The target was a nucleotidyltransferase from Thermoplasmata archaeon HGW-Thermoplasmata-1.

Target sequence: MDTHALIKIKEFKKELEDANVDPDRVVFFGSRTTDNYRDDSDIDLLVVSKKFRGVNVLKRGVMLYKHWNLDYPVDFICLTPEEFNERKNRFSIVSEALVAGVVV

Starting antibody Fv, with heavy and light chains each numbered sequentially: VH: EVQLLESGGGLVQPGGSLRLSCAASGITSMNRIFFYWVRQAPGKGLEWIGSIIYYLGPITYYADSAKGRFTISRDNSKNTLYLQMNSLRAEDTAVYYCARYEPRGPTSSWLWGQGTLVTVSS VL: DIQMTQSPSSLSASVGDRVTITCQASESVSRYYLAWYQQKPGKAPKLLIYRASNLQSGVPSRFSGSGSGTDFTLTISSLQPEDFATYYCQQDNSGPDNKLTFGGGTKVEIK

Co-folded model of the target and the binder:
Amino acid sequence: MDTHALIKIKEFKKELEDANVDPDRVVFFGSRTTDNYRDDSDIDLLVVSKKFRGVNVLKRGVMLYKHWNLDYPVDFICLTPEEFNERKNRFSIVSEALVAGVVV
Amino acid sequence: EVQLLESGGGLVQPGGSLRLSCAASGITSMNRIFFYWVRQAPGKGLEWIGSIIYYLGPITYYADSAKGRFTISRDNSKNTLYLQMNSLRAEDTAVYYCARYEPRGPTSSWLWGQGTLVTVSS
Amino acid sequence: DIQMTQSPSSLSASVGDRVTITCQASESVSRYYLAWYQQKPGKAPKLLIYRASNLQSGVPSRFSGSGSGTDFTLTISSLQPEDFATYYCQQDNSGPDNKLTFGGGTKVEIK
């Protein structure tokens, strides 16, 4: 587990809250949550927000990336609460992130 | 230290075209940086024209006054932002500023260039 | 779209006066992106206040910002000769459009 990244992700979530991005849930997943990651490995985040309703997928990522001030490459999965609830109950990257990831 | 310098302004006839440049110095990459074009007509307030960020590719945003006529692009090898303006009108006469949002450090802040004047007149 | 209504559009004041400028948003906006600028003729805008209330480095402490939701205020506690300028509020509401919105400006003139 990259514990330094986790601390920074908690700060990032707070920043999203302060900016009214309204993150209902942030899940840290992927290789940096294991012992098998490289120095150049991405931070993988699942973010759920009602603010993504009606927003195309790529522009959802930009809403988060605007706040990304860490020196890590990052991958965002950006879902509405409705999309999250639909996907969490079937085999998907969302359900795998919930099993193996860390809720922030 | 980051600095922004606009260039390419001048006099152009209605219907003409002009490309503005914004050179960014003191940065290693334009990735993860939001850049903006903002203009100010003589005696008027500030007006947002558009924005660009590089996230899985270039993502651009335009004010209604700019859509279809203006294009924002960048050249990472030169750390330079561009505003291509086509079908220019008299109401496009303004000082054009580039700006960037700096999210890093203990303070978030905006950095502005000094502006370049565009005059659209017969 | 969010509209920012800035009041007053102009004012006359004397050195030493307390000056208050307001910015009202058409809907609730995040304090995180709310900024105040000073602009003098022929110059680019200069950042005074970011995140609604944080003083930018090098800006005198007589400048302060406050507010949340729809109502934001810039205060100059004791106006100085160099403060005669036009002031703008700005917001960027992390919305899908990523638009900057500026107030119409407040011109502060010497009485």

All structures and outcomes below were computed predictions, not experimental measurements.

## Variant 1

Heavy Ile53→Lys replaced a CDR-H2 residue that lay against target Val62 and Tyr65. With this edit, the binder was predicted to grip the target far less well. No reliable pose emerged, plausibly because a charge was poorly tolerated against this hydrophobic patch.

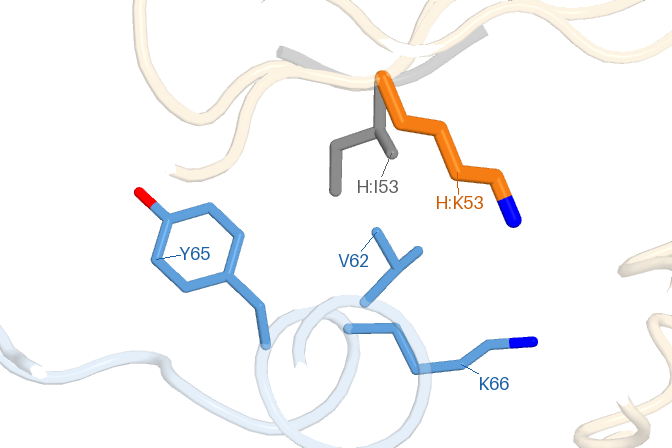
Heavy Ile53→Lys, with the old side chain in gray, the new in orange, and target Val62, Tyr65 and Lys66 in blue. Throughout, dashed lines are the polar contacts of just the one model drawn; the text follows the consensus of the predictions, so the two can differ.

## Variant 2

Light Ser30→Thr altered a CDR-L1 contact with target Ala19. Binding was expected to stay level with the working design, which was retained. Threonine kept that contact and hydrogen-bonded to the backbone of target Asp18, without evident benefit.

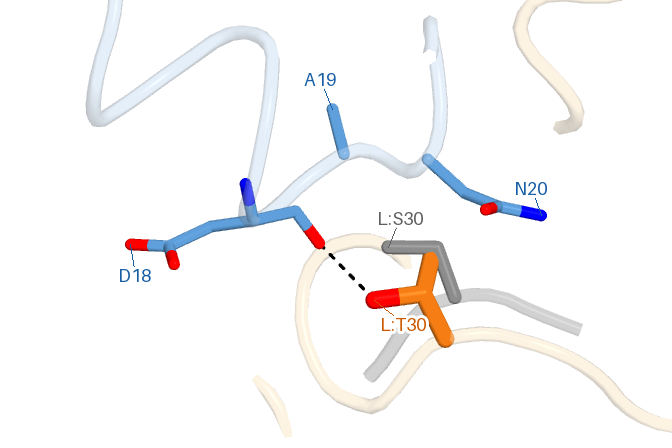
Light Ser30→Thr with target Asp18, Ala19 and Asn20.

## Variant 3

Light Ser94→Asn changed a CDR-L3 residue that grazed target Ala19, Val21, Met63 and His67. The edit left predicted binding much as it was and was not kept. Asparagine hydrogen-bonded to the target backbone at Ala19 and Met63, perhaps offset by light Ser30 losing its contact with target Ala19.

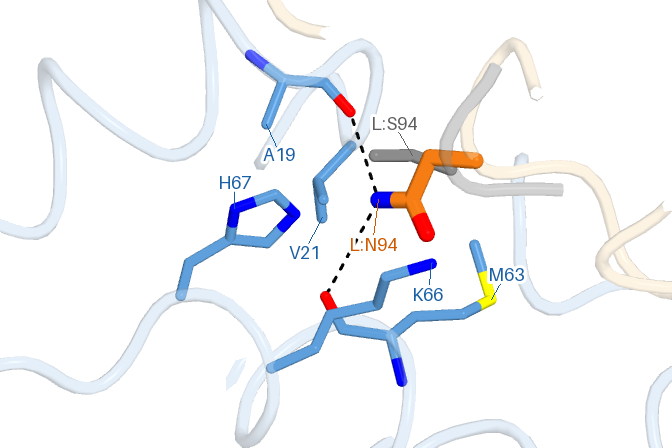
Light Ser94→Asn with target Ala19, Val21, Met63, Lys66 and His67.

## Variant 4

Heavy Tyr55→Phe, Leu56→Arg and Pro58→Ile were combined in CDR-H2. The tyrosine had covered target Gly61, Val62, Tyr65 and Phe76, the leucine had touched target Leu58, and the proline had no lasting contact. Together the edits improved predicted affinity and entered the working design.

Phenylalanine preserved the ring's contacts, arginine formed a salt bridge with target Asp75, and isoleucine remained unengaged. Heavy Pro103 and Arg104 also reached target Lys66 and Trp68, respectively. The charge pair may have helped, but no edit was tested alone.

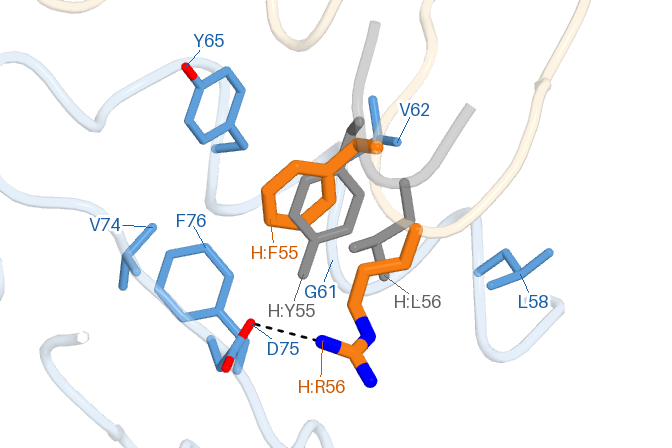
Heavy Tyr55→Phe and Leu56→Arg with target Leu58, Gly61, Val62, Tyr65, Asp75 and Phe76.

## Variant 5

Heavy Glu102→Asp shortened a CDR-H3 residue with no persistent target contact. Predicted binding went up, and the edit was carried forward. Aspartate likewise found no partner, suggesting an indirect effect on loop shape. Light Tyr32 engaged target Glu15 and His67, and heavy Arg32 traded a hydrogen bond with target Tyr65 for one with the Leu70 backbone, although some CDR-H3 packing was lost.

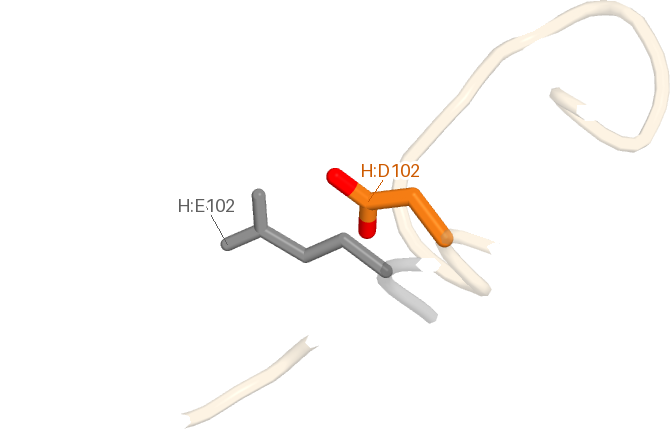
Heavy Glu102→Asp, with no target residue near enough to draw.

## Variant 6

Light Tyr33→Thr removed a CDR-L1 ring that touched target Ala19 and His67 and hydrogen-bonded to the latter. The edit was predicted to strengthen binding and was kept. Threonine only brushed target His67, but light Asp92 settled against target Lys66 and heavy Arg32 and Pro103 regained target Tyr65, while other contacts lapsed. Removing bulk may have let the loops seat better.

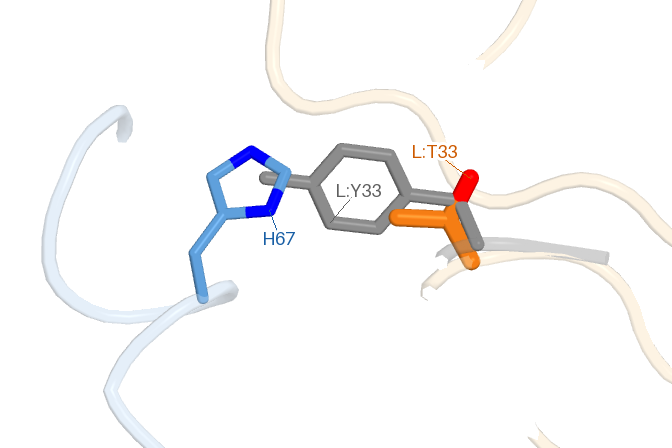
Light Tyr33→Thr with target His67, the old binder overlaid on the new pose.

## Variant 7

Heavy Pro103→Leu accompanied light Pro96→Met. The heavy proline had rested on target Tyr65 and shared a backbone hydrogen bond with Asn69; the light proline had touched target Val55 and Met63. This binder's predicted grip was far worse, and both edits were dropped. Leucine instead met target His67 and Asn69, and methionine met target Lys51. Losing proline's rigidity may have displaced either CDR3 loop.

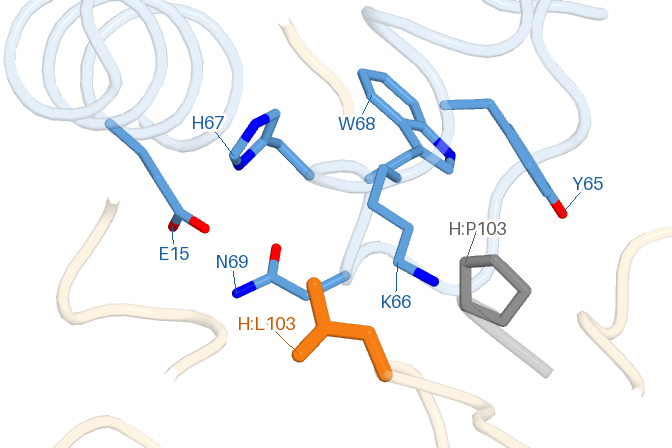
Heavy Pro103→Leu with target Glu15 and Tyr65 through Asn69.

## Variant 8

Light Ser94→Asp replaced a serine that skimmed target Val62, Met63, Lys66 and His67. Binding was expected to roughly match the working design, which stood. Aspartate only grazed target Lys66, forming no salt bridge despite its complementary charge.

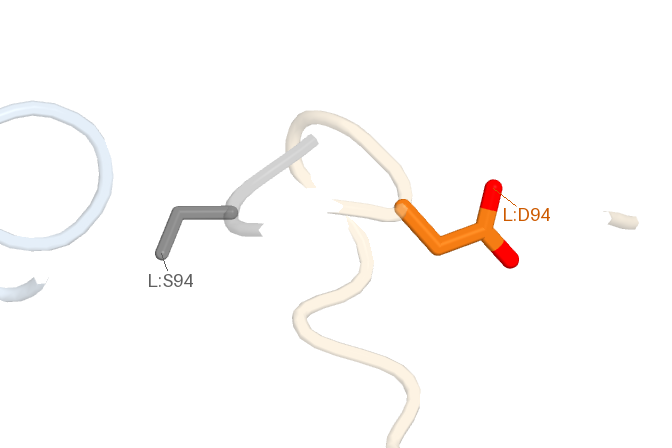
Light Ser94→Asp, the old binder overlaid on the new pose, with no target residue near enough to draw.

## Variant 9

Heavy Phe34→His, heavy Asp102→Tyr and light Ser30→Gly came together. The CDR-H1 phenylalanine had pressed against target Val62, Tyr65 and Lys66, the aspartate had grazed Tyr65, and the serine had touched Ala19. The combination reduced predicted binding and was discarded.

Histidine retained only target Tyr65, which heavy Arg32 and Ile53 released. Tyrosine and glycine made little contact, though CDR-L1 gained hydrogen bonds. Poorer hydrophobic packing was a plausible cause, but was not isolated.

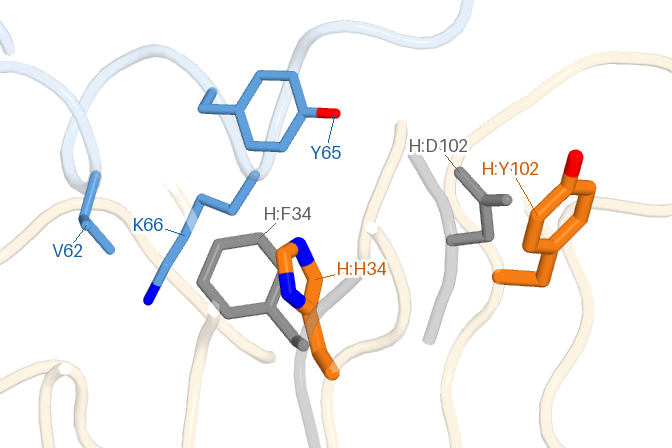
Heavy Phe34→His and Asp102→Tyr with target Val62, Tyr65 and Lys66.

## Variant 10

Heavy Phe34→Asp alone replaced the ring lying on target Val62, Tyr65 and Lys66. Predicted affinity was severely compromised, and the edit was rejected. The complex could not be modelled with confidence. A short acid apparently could not substitute for aromatic packing, even beside a lysine.

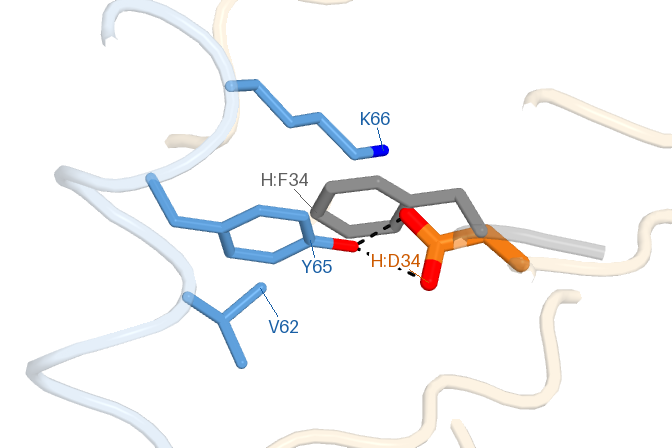
Heavy Phe34→Asp with target Val62, Tyr65 and Lys66.

## Variant 11

Heavy Phe34→Gln and Tyr36→Ala removed that same ring and a tyrosine hydrogen-bonded to target Lys66. Predicted binding fell sharply, and neither edit was kept. Glutamine scarcely reached target Lys66, alanine made no stable contact, and light Asp92 stopped packing against that lysine. This again suggested a need for the phenylalanine, although losing the tyrosine may have contributed.

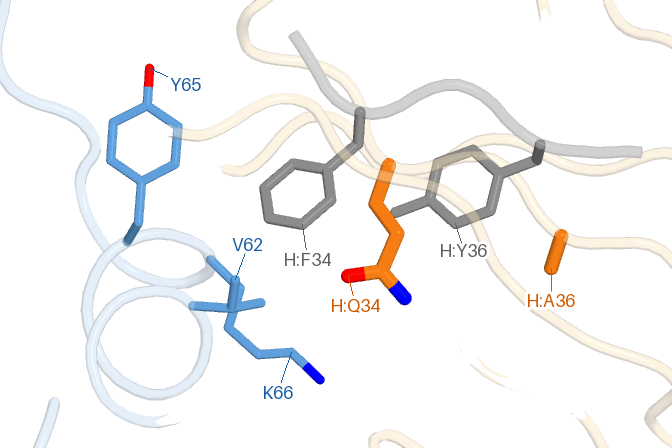
Heavy Phe34→Gln and Tyr36→Ala with target Val62, Tyr65 and Lys66.

## Variant 12

Heavy Tyr101→Arg was paired with light Pro96→Gln. The CDR-H3 tyrosine had brushed target Lys66, and the proline had contacted target Val55 and Met63. The pair was predicted to leave binding essentially unchanged and was not adopted. Arginine hydrogen-bonded to the target backbone at Lys66 and Trp68 while glutamine disengaged, so gains and losses may have cancelled.

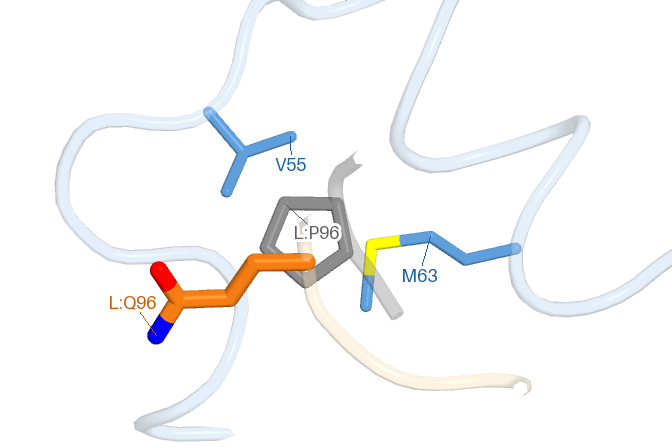
Light Pro96→Gln with target Val55 and Met63.

## Variant 13

Light Tyr32→Ser removed a CDR-L1 ring resting on target Glu15. The modelled grip was about the same, so the working design was retained. Serine hydrogen-bonded to target His67, possibly compensating for the lost packing.

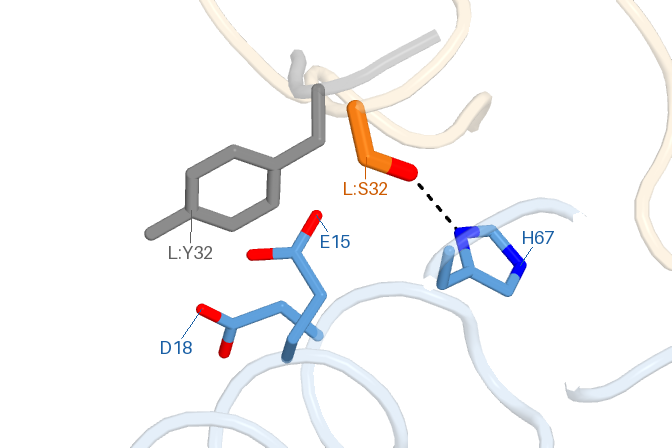
Light Tyr32→Ser with target Glu15, Asp18 and His67.

## Variant 14

Heavy Ile53→Leu, heavy Ile59→Met and light Pro96→Trp were combined. On the target, the old residues had touched Val62 and Tyr65, Leu58 and Lys59, and Val55 and Met63, respectively. Binding was expected to decrease greatly relative to the working design, which stood.

Leucine lost target Tyr65, methionine lay on target Leu58 and Val62, and tryptophan added target Lys51 and Phe52. Since all three remained hydrophobic, shape probably mattered, though no single edit could be blamed.

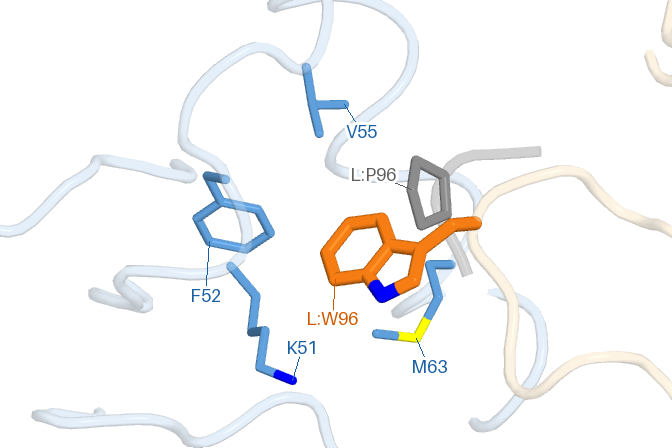
Light Pro96→Trp with target Lys51, Phe52, Val55 and Met63.

## Variant 15

Light Ser94→Asn recurred, now at a serine marginally touching target Val62, Met63, Lys66 and His67. It again left predicted binding about as it was and was not kept. This time asparagine had no stable target contact, consistent with a tolerant position.

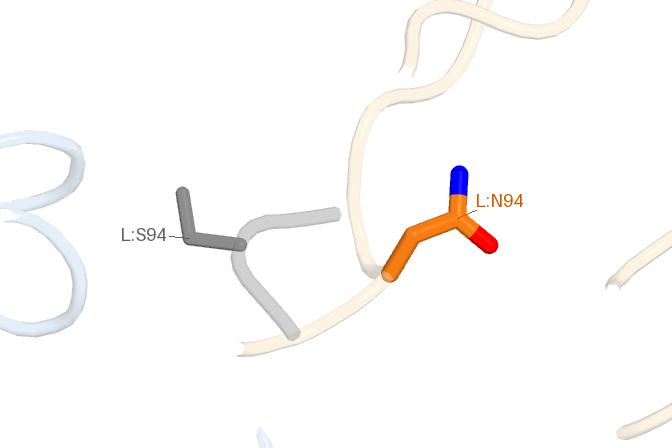
Light Ser94→Asn, the old binder overlaid on the new pose, with no target residue near enough to draw.

## Variant 16

Heavy Arg32→Gly removed a CDR-H1 side chain that lay on target Tyr65 and hydrogen-bonded to the Val74 backbone. Predicted affinity was roughly conserved, and arginine stayed in the working design. Glycine preserved the main-chain hydrogen bond to target Tyr65, suggesting that the side chain contributed little.

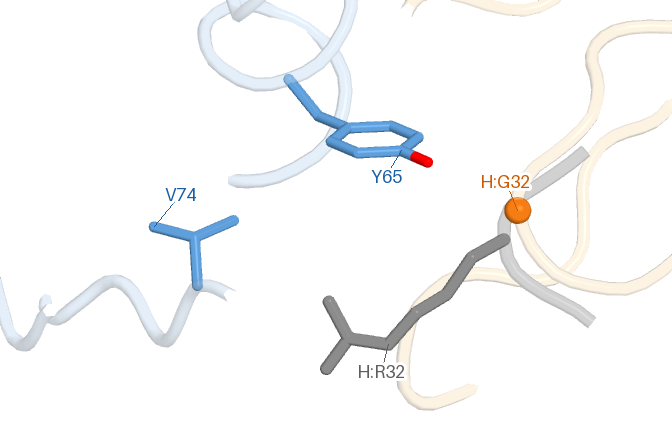
Heavy Arg32→Gly with target Tyr65 and Val74.

## Variant 17

Heavy Phe55→Gly, heavy Arg104→Ile and light Asp92→Ser were introduced together. The phenylalanine had covered target Gly61, Val62, Tyr65 and Phe76, the arginine had touched Tyr65, and the aspartate had formed a salt bridge with Lys66. Predicted binding dropped steeply, and the edits were discarded. No dependable pose was obtained; loss of the ring, the charge pair or both was a likely cause.

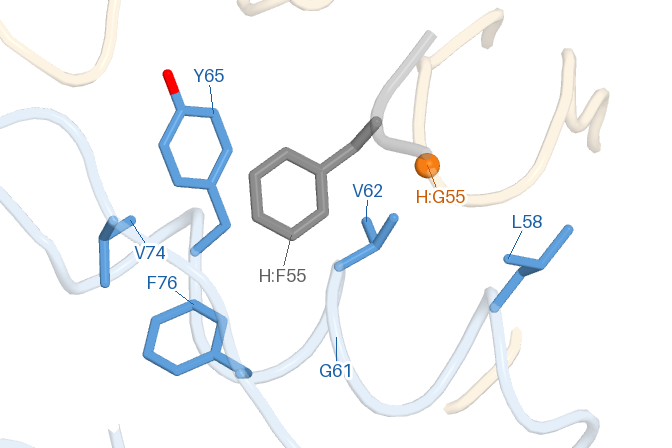
Heavy Phe55→Gly overlaid on the earlier design's pose, with target Gly61, Val62, Tyr65 and Phe76.

## Variant 18

Heavy Ile59→Val and Gly105→Asn replaced an isoleucine touching target Leu58 and Lys59 and a glycine sharing a backbone hydrogen bond with target Leu70. The pair was predicted to strengthen binding and was carried forward.

Valine kept the isoleucine's contacts and added target Val62. Asparagine had no lasting contact, but heavy Pro103 took over the bond to target Leu70, and heavy Arg104 gained a salt bridge with target Asp71 and a hydrogen bond to the Tyr72 backbone. Either better CDR-H2 packing or a rearranged CDR-H3 could have explained the gain.

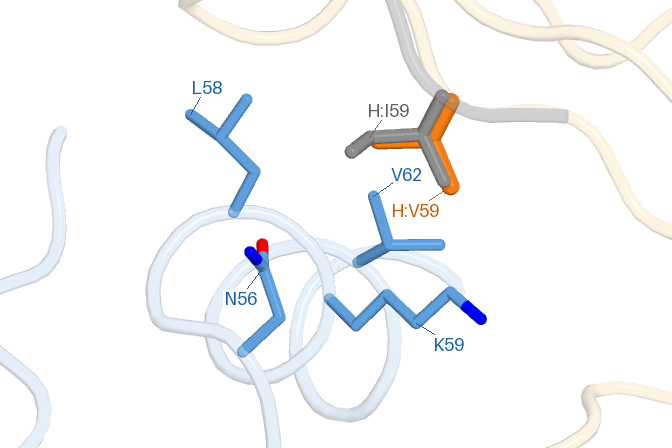
Heavy Ile59→Val with target Asn56, Leu58, Lys59 and Val62.

## Final design and target preferences

Variant 18 was the best design, with a confidently modelled interface and far better predicted binding than the start. It carried heavy Tyr55→Phe, Leu56→Arg, Pro58→Ile, Ile59→Val, Glu102→Asp and Gly105→Asn, and light Tyr33→Thr.

Final sequence: VH: EVQLLESGGGLVQPGGSLRLSCAASGITSMNRIFFYWVRQAPGKGLEWIGSIIYFRGIVTYYADSAKGRFTISRDNSKNTLYLQMNSLRAEDTAVYYCARYDPRNPTSSWLWGQGTLVTVSS VL: DIQMTQSPSSLSASVGDRVTITCQASESVSRYTLAWYQQKPGKAPKLLIYRASNLQSGVPSRFSGSGSGTDFTLTISSLQPEDFATYYCQQDNSGPDNKLTFGGGTKVEIK

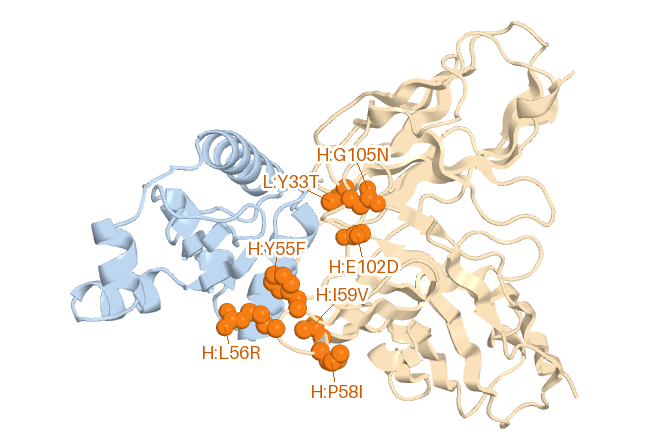
The final complex, with the target in pale blue, the binder in pale orange and side chains differing from the start as orange spheres.

The predictions favored close-fitting hydrophobic side chains around target Val62 and Tyr65: phenylalanine at heavy 34, isoleucine at heavy 53, an aromatic ring at heavy 55 and a compact branched residue at heavy 59. Around this core, the favored design met target Lys66 with light Asp92 and Asn98, and target Asp71 with heavy Arg104. Heavy Arg56 ended on the backbone of target Phe76, with heavy Arg32 pairing with target Asp75. Smaller residues at heavy 102 (aspartate) and light 33 (threonine) each helped, apparently indirectly.

The predictions disfavored charged replacements at heavy 34 and 53, along with combinations that made heavy 34 polar, stripped heavy Phe55 and light Asp92, or put larger hydrophobic residues at light 96 and heavy 103. Extra hydrogen bonds from light 30 or 94 brought no predicted gain.